# Designing a minibinder against deoxyuridine 5'-triphosphate nucleotidohydrolase

The target is deoxyuridine 5'-triphosphate nucleotidohydrolase.

Target sequence: MMHIKLLPLNQDIAARYSNHKTHYPGDCGLDLFCPETITIPARKTVDVALGIKIAAYRIRDAEDRKNDNLRNVGWILAPRSSISRTPLRVSNSIGIIDAAYRGEIRVALDNISEEPYTIQQGDRLVQVVSYDGEEITYEIVEQLDATERGERGFGSTGR

Starting binder, the first reference: DRNSRYSDLAVMLDGKVMAYAEVEIPNPDYLKPGEVVFDATIISFPGVTEDEARKVADRIKELLSKYADVSVSYRRDGDRWVYNVRGRKR

Co-folded model of the target and the binder:
């Protein structure tokens, strides 16, 4: 089982995850919400911030949870199948998110059409996926554990 | 400081996010008990009442207490609240 601690960055996004009606017991994917309406110009790429931070943990059994033996793990940011019905594509296909990453979750979206495309607030284009298809659970948290290596905006965009 | 840790906070009351902060927690190894580990300023979102501000201050203290002995003072600044947060090494 992979357990997600989800830290929302504002009230509106917190409310959406509190009422997440499309996440069911046994699901191996957690749909993520677009927090704002955003227009992506024809043939352009836009980096979309999702208004959340995530820490993922592996939990093997109830004894791990009881002993607070949560192992911080990496995870996959993947497109949902519904994205294929849009002109949008995830620029790097999937994101490999390191266990220690504490930056805001972002996705770069290419618009491969000749027309602007507008993402509506609340659209679900991407999801968290476990590496091995195990169930994903989540909780909304007020705090992520301090780490020496927070993702302070370095990394995926720099050269 | 490259030895610093960072804790992210989204302080909530009754399911509502009242304030967001990233708090730098420097490595306390070279500090003596009673010395300041961190000193931070947190600013609430608008529309927080005085009673809610007190509860937010209490919650900030609770959330950061695992790192230090924490004190929090707060004041109104316009339509927001400003929290001054200090952690001292045990």
């Amino acid at each position: 089982m992979m357990h997600i601690k989800l830290l929302p960055l504002n009230q509106d996004i917190a409310a959406r995850y509190s009422n997440h009606k499309t996440h069911y017991p046994g699901d191996c994917g957690l749909d993520l919400f677009c927090p704002e309406t955003i227009t992506i110009p024809a043939r352009k790429t836009v980096d979309v911030a999702l208004g959340i931070k995530i820490a993922a943990y592996r939990i093997r059994d109830a004894e791990d949870r009881k002993n607070d033996n949560l192992r911080n793990v990496g995870w996959i940011l993947a497109p949902r199948s519904s994205i294929s019905r849009t002109p949008l594509r995830v620029s790097n296909s999937i994101g490999i998110i390191d266990a220690a990453y504490r930056g805001e979750i972002r996705v770069a979206l290419d618009n491969i059409s000749e027309e602007p495309y507008t993402i509506q607030q609340g659209d679900r284009l991407v999801q968290v996926v476990s590496y091995d298809g195990e169930e994903i659970t989540y909780e909304i948290v007020e705090q992520l554990d301090a780490t020496e290596r927070g993702e302070r905006g370095f990394g995926s965009t720099g050269r | 400081d490259r030895n610093s840790r960072y804790s992210d906070l989204a302080v909530m009351l009754d399911g509502k996010v009242m304030a967001y902060a990233e708090v730098e927690i420097p490595n306390p190894d070279y500090l003596k008990p009673g010395e300041v580990v961190f000193d931070a300023t947190i600013i609430s979102f608008p529309g927080v009442t005085e009673d809610e501000a007190r509860k937010v201050a209490d919650r900030i203290k609770e959330l950061l207490s695992k790192y230090a002995d924490v004190s929090v003072s707060y004041r109104r600044d316009g339509d927001r609240w400003v929290y001054n947060v200090r952690g001292r090494k045990r």

All structures and outcomes here are computed predictions, not laboratory measurements.

## The helix, first strand and adjoining loop

Trial 1: What do G15I and L63F do together? Binder G15, in a loop, grazes target Q11 and A14. In the helix, L63 rests against target E142 and Q143, its backbone hydrogen-bonding to Q143.

Result: Predicted binding is far weaker, with no reliable placement on the target. Either larger side chain could be crowding the interface.

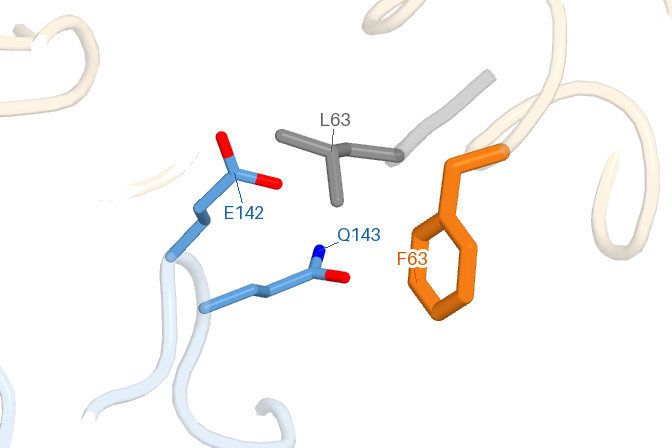
L63F, overlaid on the reference pose near target E142 and Q143, with the old side chain gray, the new one orange and target residues blue. The close-ups each come from a single predicted structure, whose polar contacts are dashed; only those that persist from model to model count as bonds in the text.

Trial 2: How does the binder respond to S4V with V11H? Its first-strand S4 brushes target T147 and E148, and its loop residue V11 brushes E142.

Result: Predicted affinity is much lower, and the binding pose is uncertain. Such faint original contacts do not explain the drop.

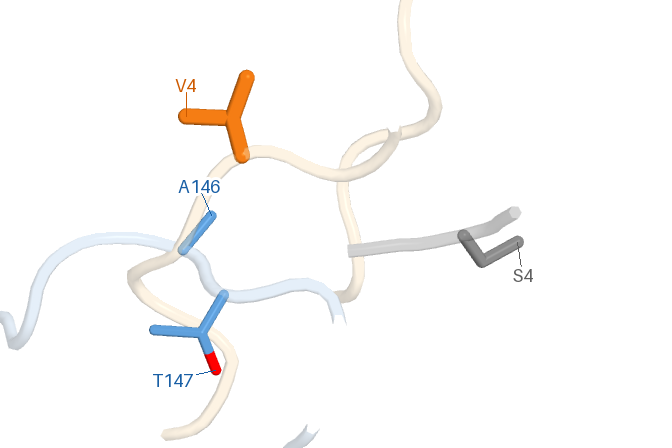
S4V, overlaid on the reference pose near target A146 and T147.

## The second strand and its surroundings

Trial 3: What follows from E22G? Binder E22, on the second strand, forms salt bridges with target K53 and R152.

Result: The variant is predicted to bind worse. Glycine loses both bridges, and binder S7 and Y67 each lose an interaction with target A146. This basic patch probably favors an acidic partner.

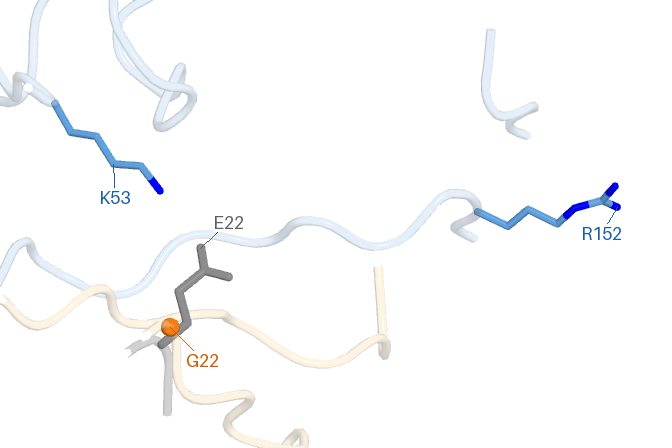
E22G beside target K53 and R152.

Trial 4: What about E22K with Y67V? Besides reversing that charge, this replaces a helix tyrosine that touches target A146 and hydrogen-bonds to its backbone.

Result: Predicted affinity is lower. Binder K22 sits near the similarly charged target K53, V67 loses consistent contact, and the first strand sheds hydrogen bonds to target L144 and T147. Repulsion and lost packing may both contribute.

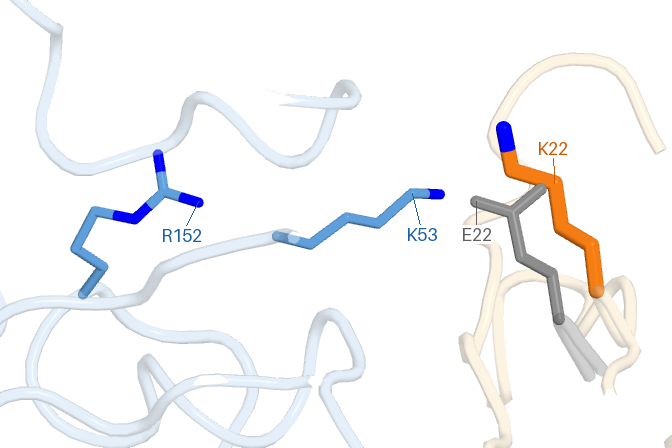
E22K beside target K53 and R152.

Trial 5: Does F45L change anything? Binder F45, in a loop, only skims target L9 and N10.

Result: Predicted binding is about the same, and the reference stays. Leucine makes no lasting contact, while binder Y20 trades its hydrogen bond with target K53 for bonds to the backbone of L9 and N10. The F45 ring seems to contribute little.

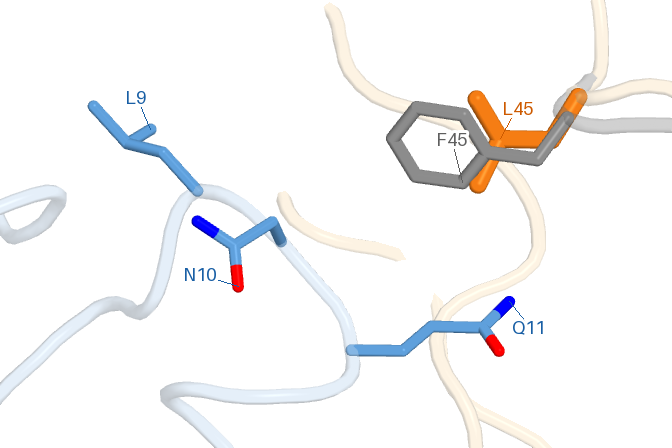
F45L near target L9, N10 and Q11.

## The end of the first strand and the following loop

Trial 6: What does L9I do? Binder L9, in the first strand, lies against target Q143.

Result: This design is predicted to bind better and becomes the reference. Isoleucine touches the same residue, so contacts do not explain the gain. Its beta-branched side chain may steady the strand.

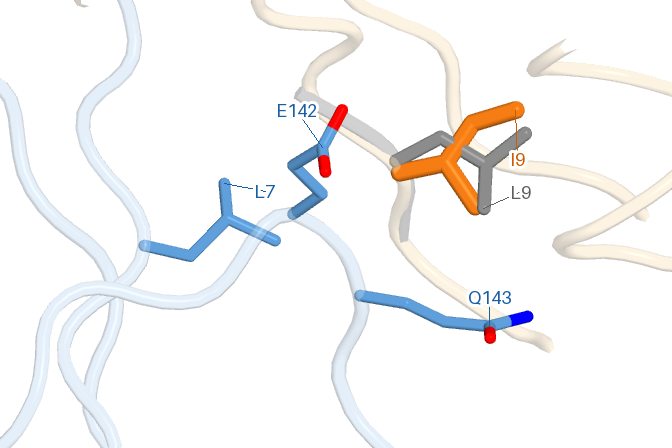
L9I with target L7, E142 and Q143.

Trial 7: How does V17P fare? Binder V17, in the loop, nestles against target P8, N10 and Q11.

Result: Predicted affinity is far lower. Proline keeps N10 and Q11, swaps P8 for A14 and gains a backbone hydrogen bond to Q11. These contacts give no clear reason for the loss, though the rigid ring might strain the loop.

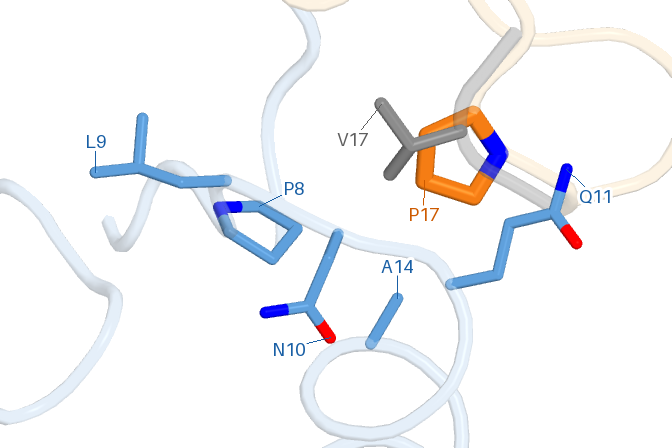
V17P with target P8, L9, N10, Q11 and A14.

Trial 8: What happens with A10V? Binder A10 touches target L7 and shares a backbone hydrogen bond with E142.

Result: The variant is predicted to bind much worse, and no dependable pose emerges. With the two backbones so close, there may be no room for valine's extra methyl groups.

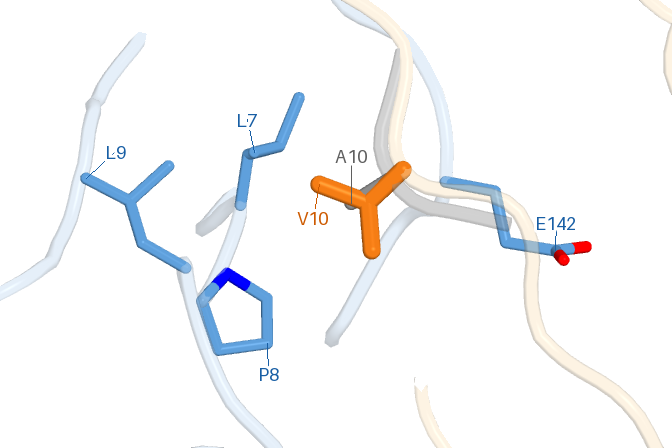
A10V with target L7, P8, L9 and E142.

Trial 9: What is the effect of M12R? Binder M12 leans on target I140 and E142, and its backbone hydrogen-bonds to E142.

Result: Predicted binding is much weaker. Arginine keeps the E142 contacts, without forming a salt bridge, and loses I140. Binder D8 and E22 also lose their bridges to target R152, though D8 gains one to R149. A nonpolar side chain probably suits I140 better.

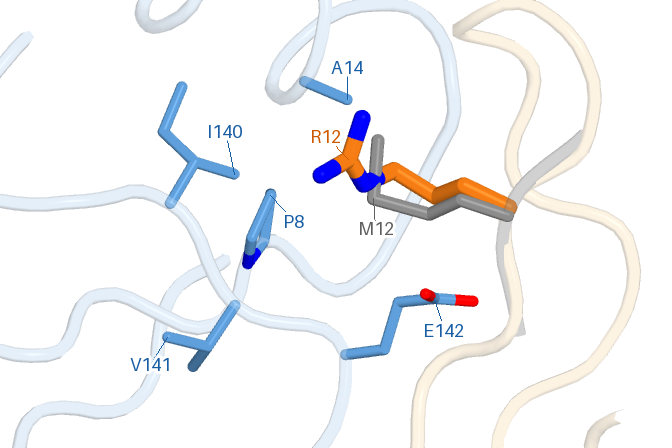
M12R with target P8, A14, I140, V141 and E142.

## Charged positions on the two strands

Trial 10: What comes of R5N with I25V? Binder R5 lies along target A146 and T147 and hydrogen-bonds to the A146 backbone. On the second strand, I25 just reaches A146.

Result: Predicted affinity is much lower. Binder N5 only grazes the target, V25 makes no regular contact, and Y67 comes away from target A146. Reduced coverage of this loop is a plausible cause, but the mutations cannot be separated.

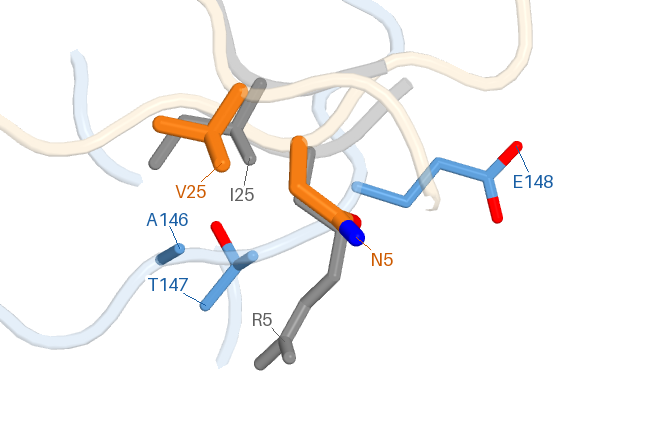
R5N and I25V near target A146, T147 and E148.

Trial 11: How does D8E compare? Binder D8 forms salt bridges with target K53 and R152, plus a backbone hydrogen bond with L144.

Result: The variant is predicted to bind far worse. Glutamate keeps K53 and L144 and reaches R102, but approaches the target's acidic E151. Both it and binder E22 lose target R152. The extra methylene probably misplaces the charge.

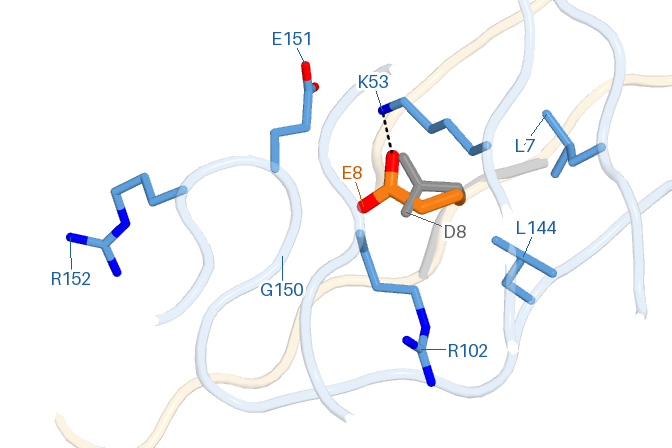
D8E with target L7, K53, R102, L144, E151 and R152.

Trial 12: What do E22M and L64V do together? In this reference, binder E22 forms salt bridges with target R149 and R152, while helix residue L64 lightly touches Q143.

Result: Predicted binding is far weaker. Binder M22 merely brushes target R149, V64 has no persistent contact, and D8 loses its bridge to target R152. This fits a preference for an acid at position 22, although L64V may share the responsibility.

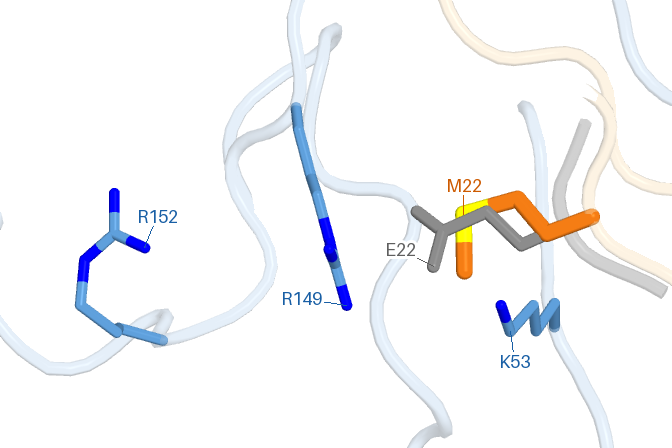
E22M with target K53, R149 and R152.

## Along target residues 142 to 147

Trial 13: What happens when S7V joins V11P? Binder S7 hydrogen-bonds to target Q143 and the L144 backbone, and touches A146. Binder V11 grazes target E142.

Result: Predicted affinity is higher, and both mutations enter the reference. Binder V7 gives up the hydrogen bonds and fits against target Q143 and A146, while P11 still grazes E142. The bridge from binder D8 to target R152 and the bond from Y67 to A146 also disappear. Nonpolar packing, a stiffer loop or both may outweigh these losses.

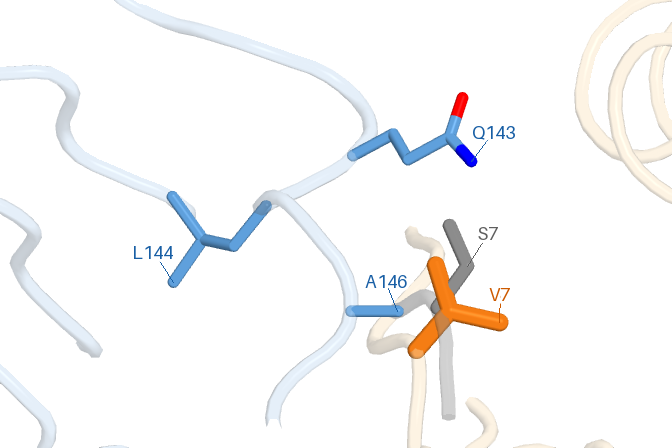
S7V with target Q143, L144 and A146.

Trial 14: What does Y6L bring? Binder Y6 shares a backbone hydrogen bond with target T147.

Result: Predicted affinity is essentially unchanged, so the reference stands. Leucine loses that bond and skims target D145 and A146, while binder E22 regains a salt bridge to target K53. The changes may offset each other.

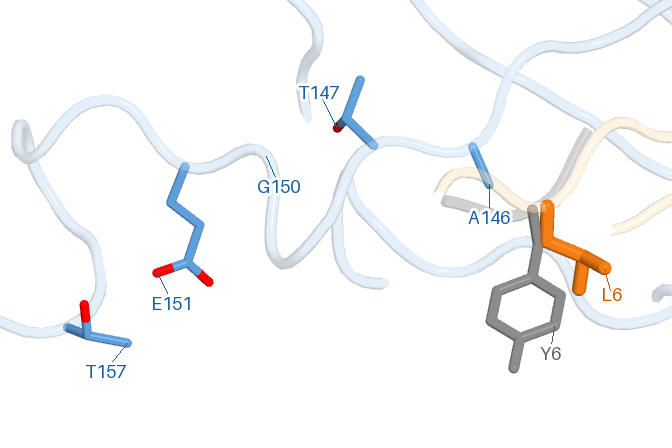
Y6L with target A146, T147, G150, E151 and T157.

Trial 15: What is the effect of P11A? Binder P11 has only a glancing contact with target E142.

Result: The variant is predicted to bind much worse. Alanine makes the same faint contact, but farther along the loop, binder V17 no longer rests on target Q11. Proline likely helps by holding the loop in shape.

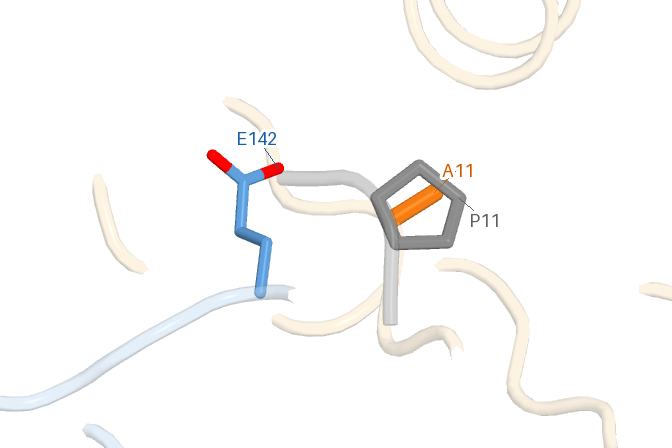
P11A beside target E142.

## The loop facing target L9

Trial 16: How does Y20N fare? Binder Y20 sits against target L7 and L9 and hydrogen-bonds to K53.

Result: Predicted binding is stronger, making this the reference. Asparagine gives up L7 and K53 but still touches target L9 and hydrogen-bonds to its backbone. Binder M12 also gains contact with target P8. A compact polar group may fit here better than a ring.

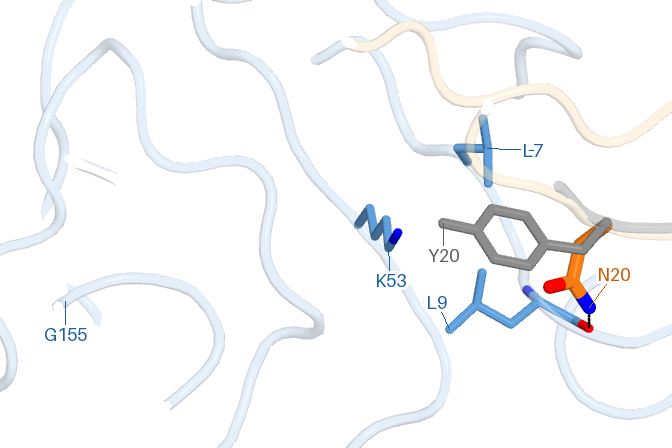
Y20N with target L7, L9, K53 and G155.

Trial 17: What does N20F do? It replaces the binder asparagine that touches target L9 and bonds to its backbone.

Result: Predicted affinity is far lower. Phenylalanine contacts target L7, L9 and K53 but offers no side-chain hydrogen bond. Both tyrosine and asparagine make one, which suggests that polarity matters here.

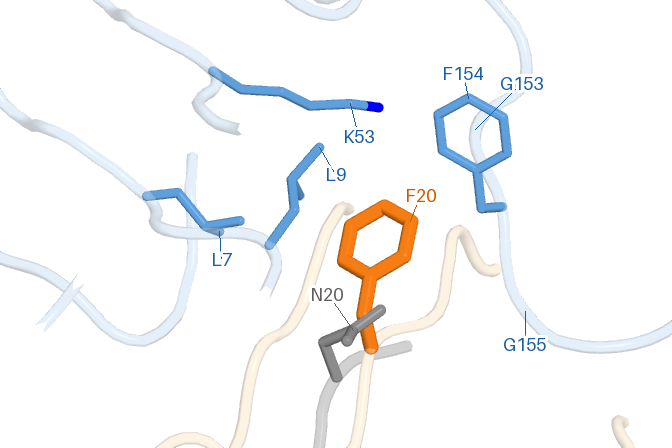
N20F with target L7, L9, K53, G153, F154 and G155.

## What this target wants from a binder

The best design carries S7V, L9I, V11P and Y20N. It is predicted to bind far better than the start, with a confidently modelled interface.

Final sequence: DRNSRYVDIAPMLDGKVMANAEVEIPNPDYLKPGEVVFDATIISFPGVTEDEARKVADRIKELLSKYADVSVSYRRDGDRWVYNVRGRKR

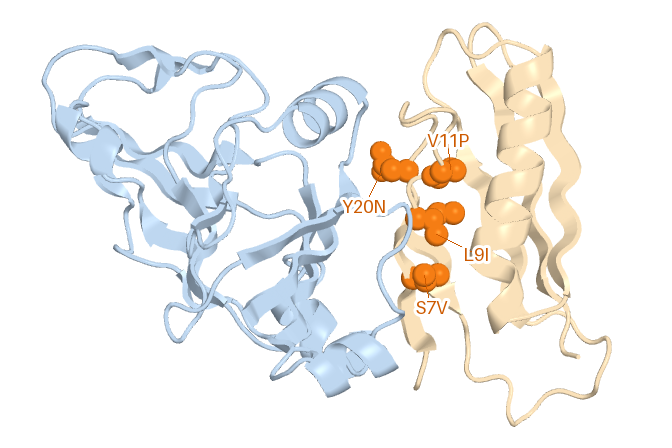
The final complex, with the target pale blue, the binder pale orange and side chains that differ from the start as orange spheres.

The predictions favor a binder strand running along target residues 142 to 147, with backbone hydrogen bonds from binder positions 6, 8 and 10. On the binder, they favor isoleucine at 9, a small alanine at 10 and valine at 7, though that valine is only tested alongside V11P. The following loop does best with proline at 11, methionine at 12 against target I140, valine at 17 against target N10 and Q11, and asparagine at 20 bonding to the backbone of target L9.

The target's basic K53, R149 and R152 favor acidic partners: the short aspartate at binder position 8 and glutamate at 22. Binder R5, L63 and Y67 also line the interface, but evidence for keeping them comes only from paired mutations. Positions 6 and 45 tolerate leucine.

The predictions argue against removing the acid at binder position 22, lengthening the one at 8, adding bulk at 10, or placing alanine at 11, arginine at 12, proline at 17 or phenylalanine at 20.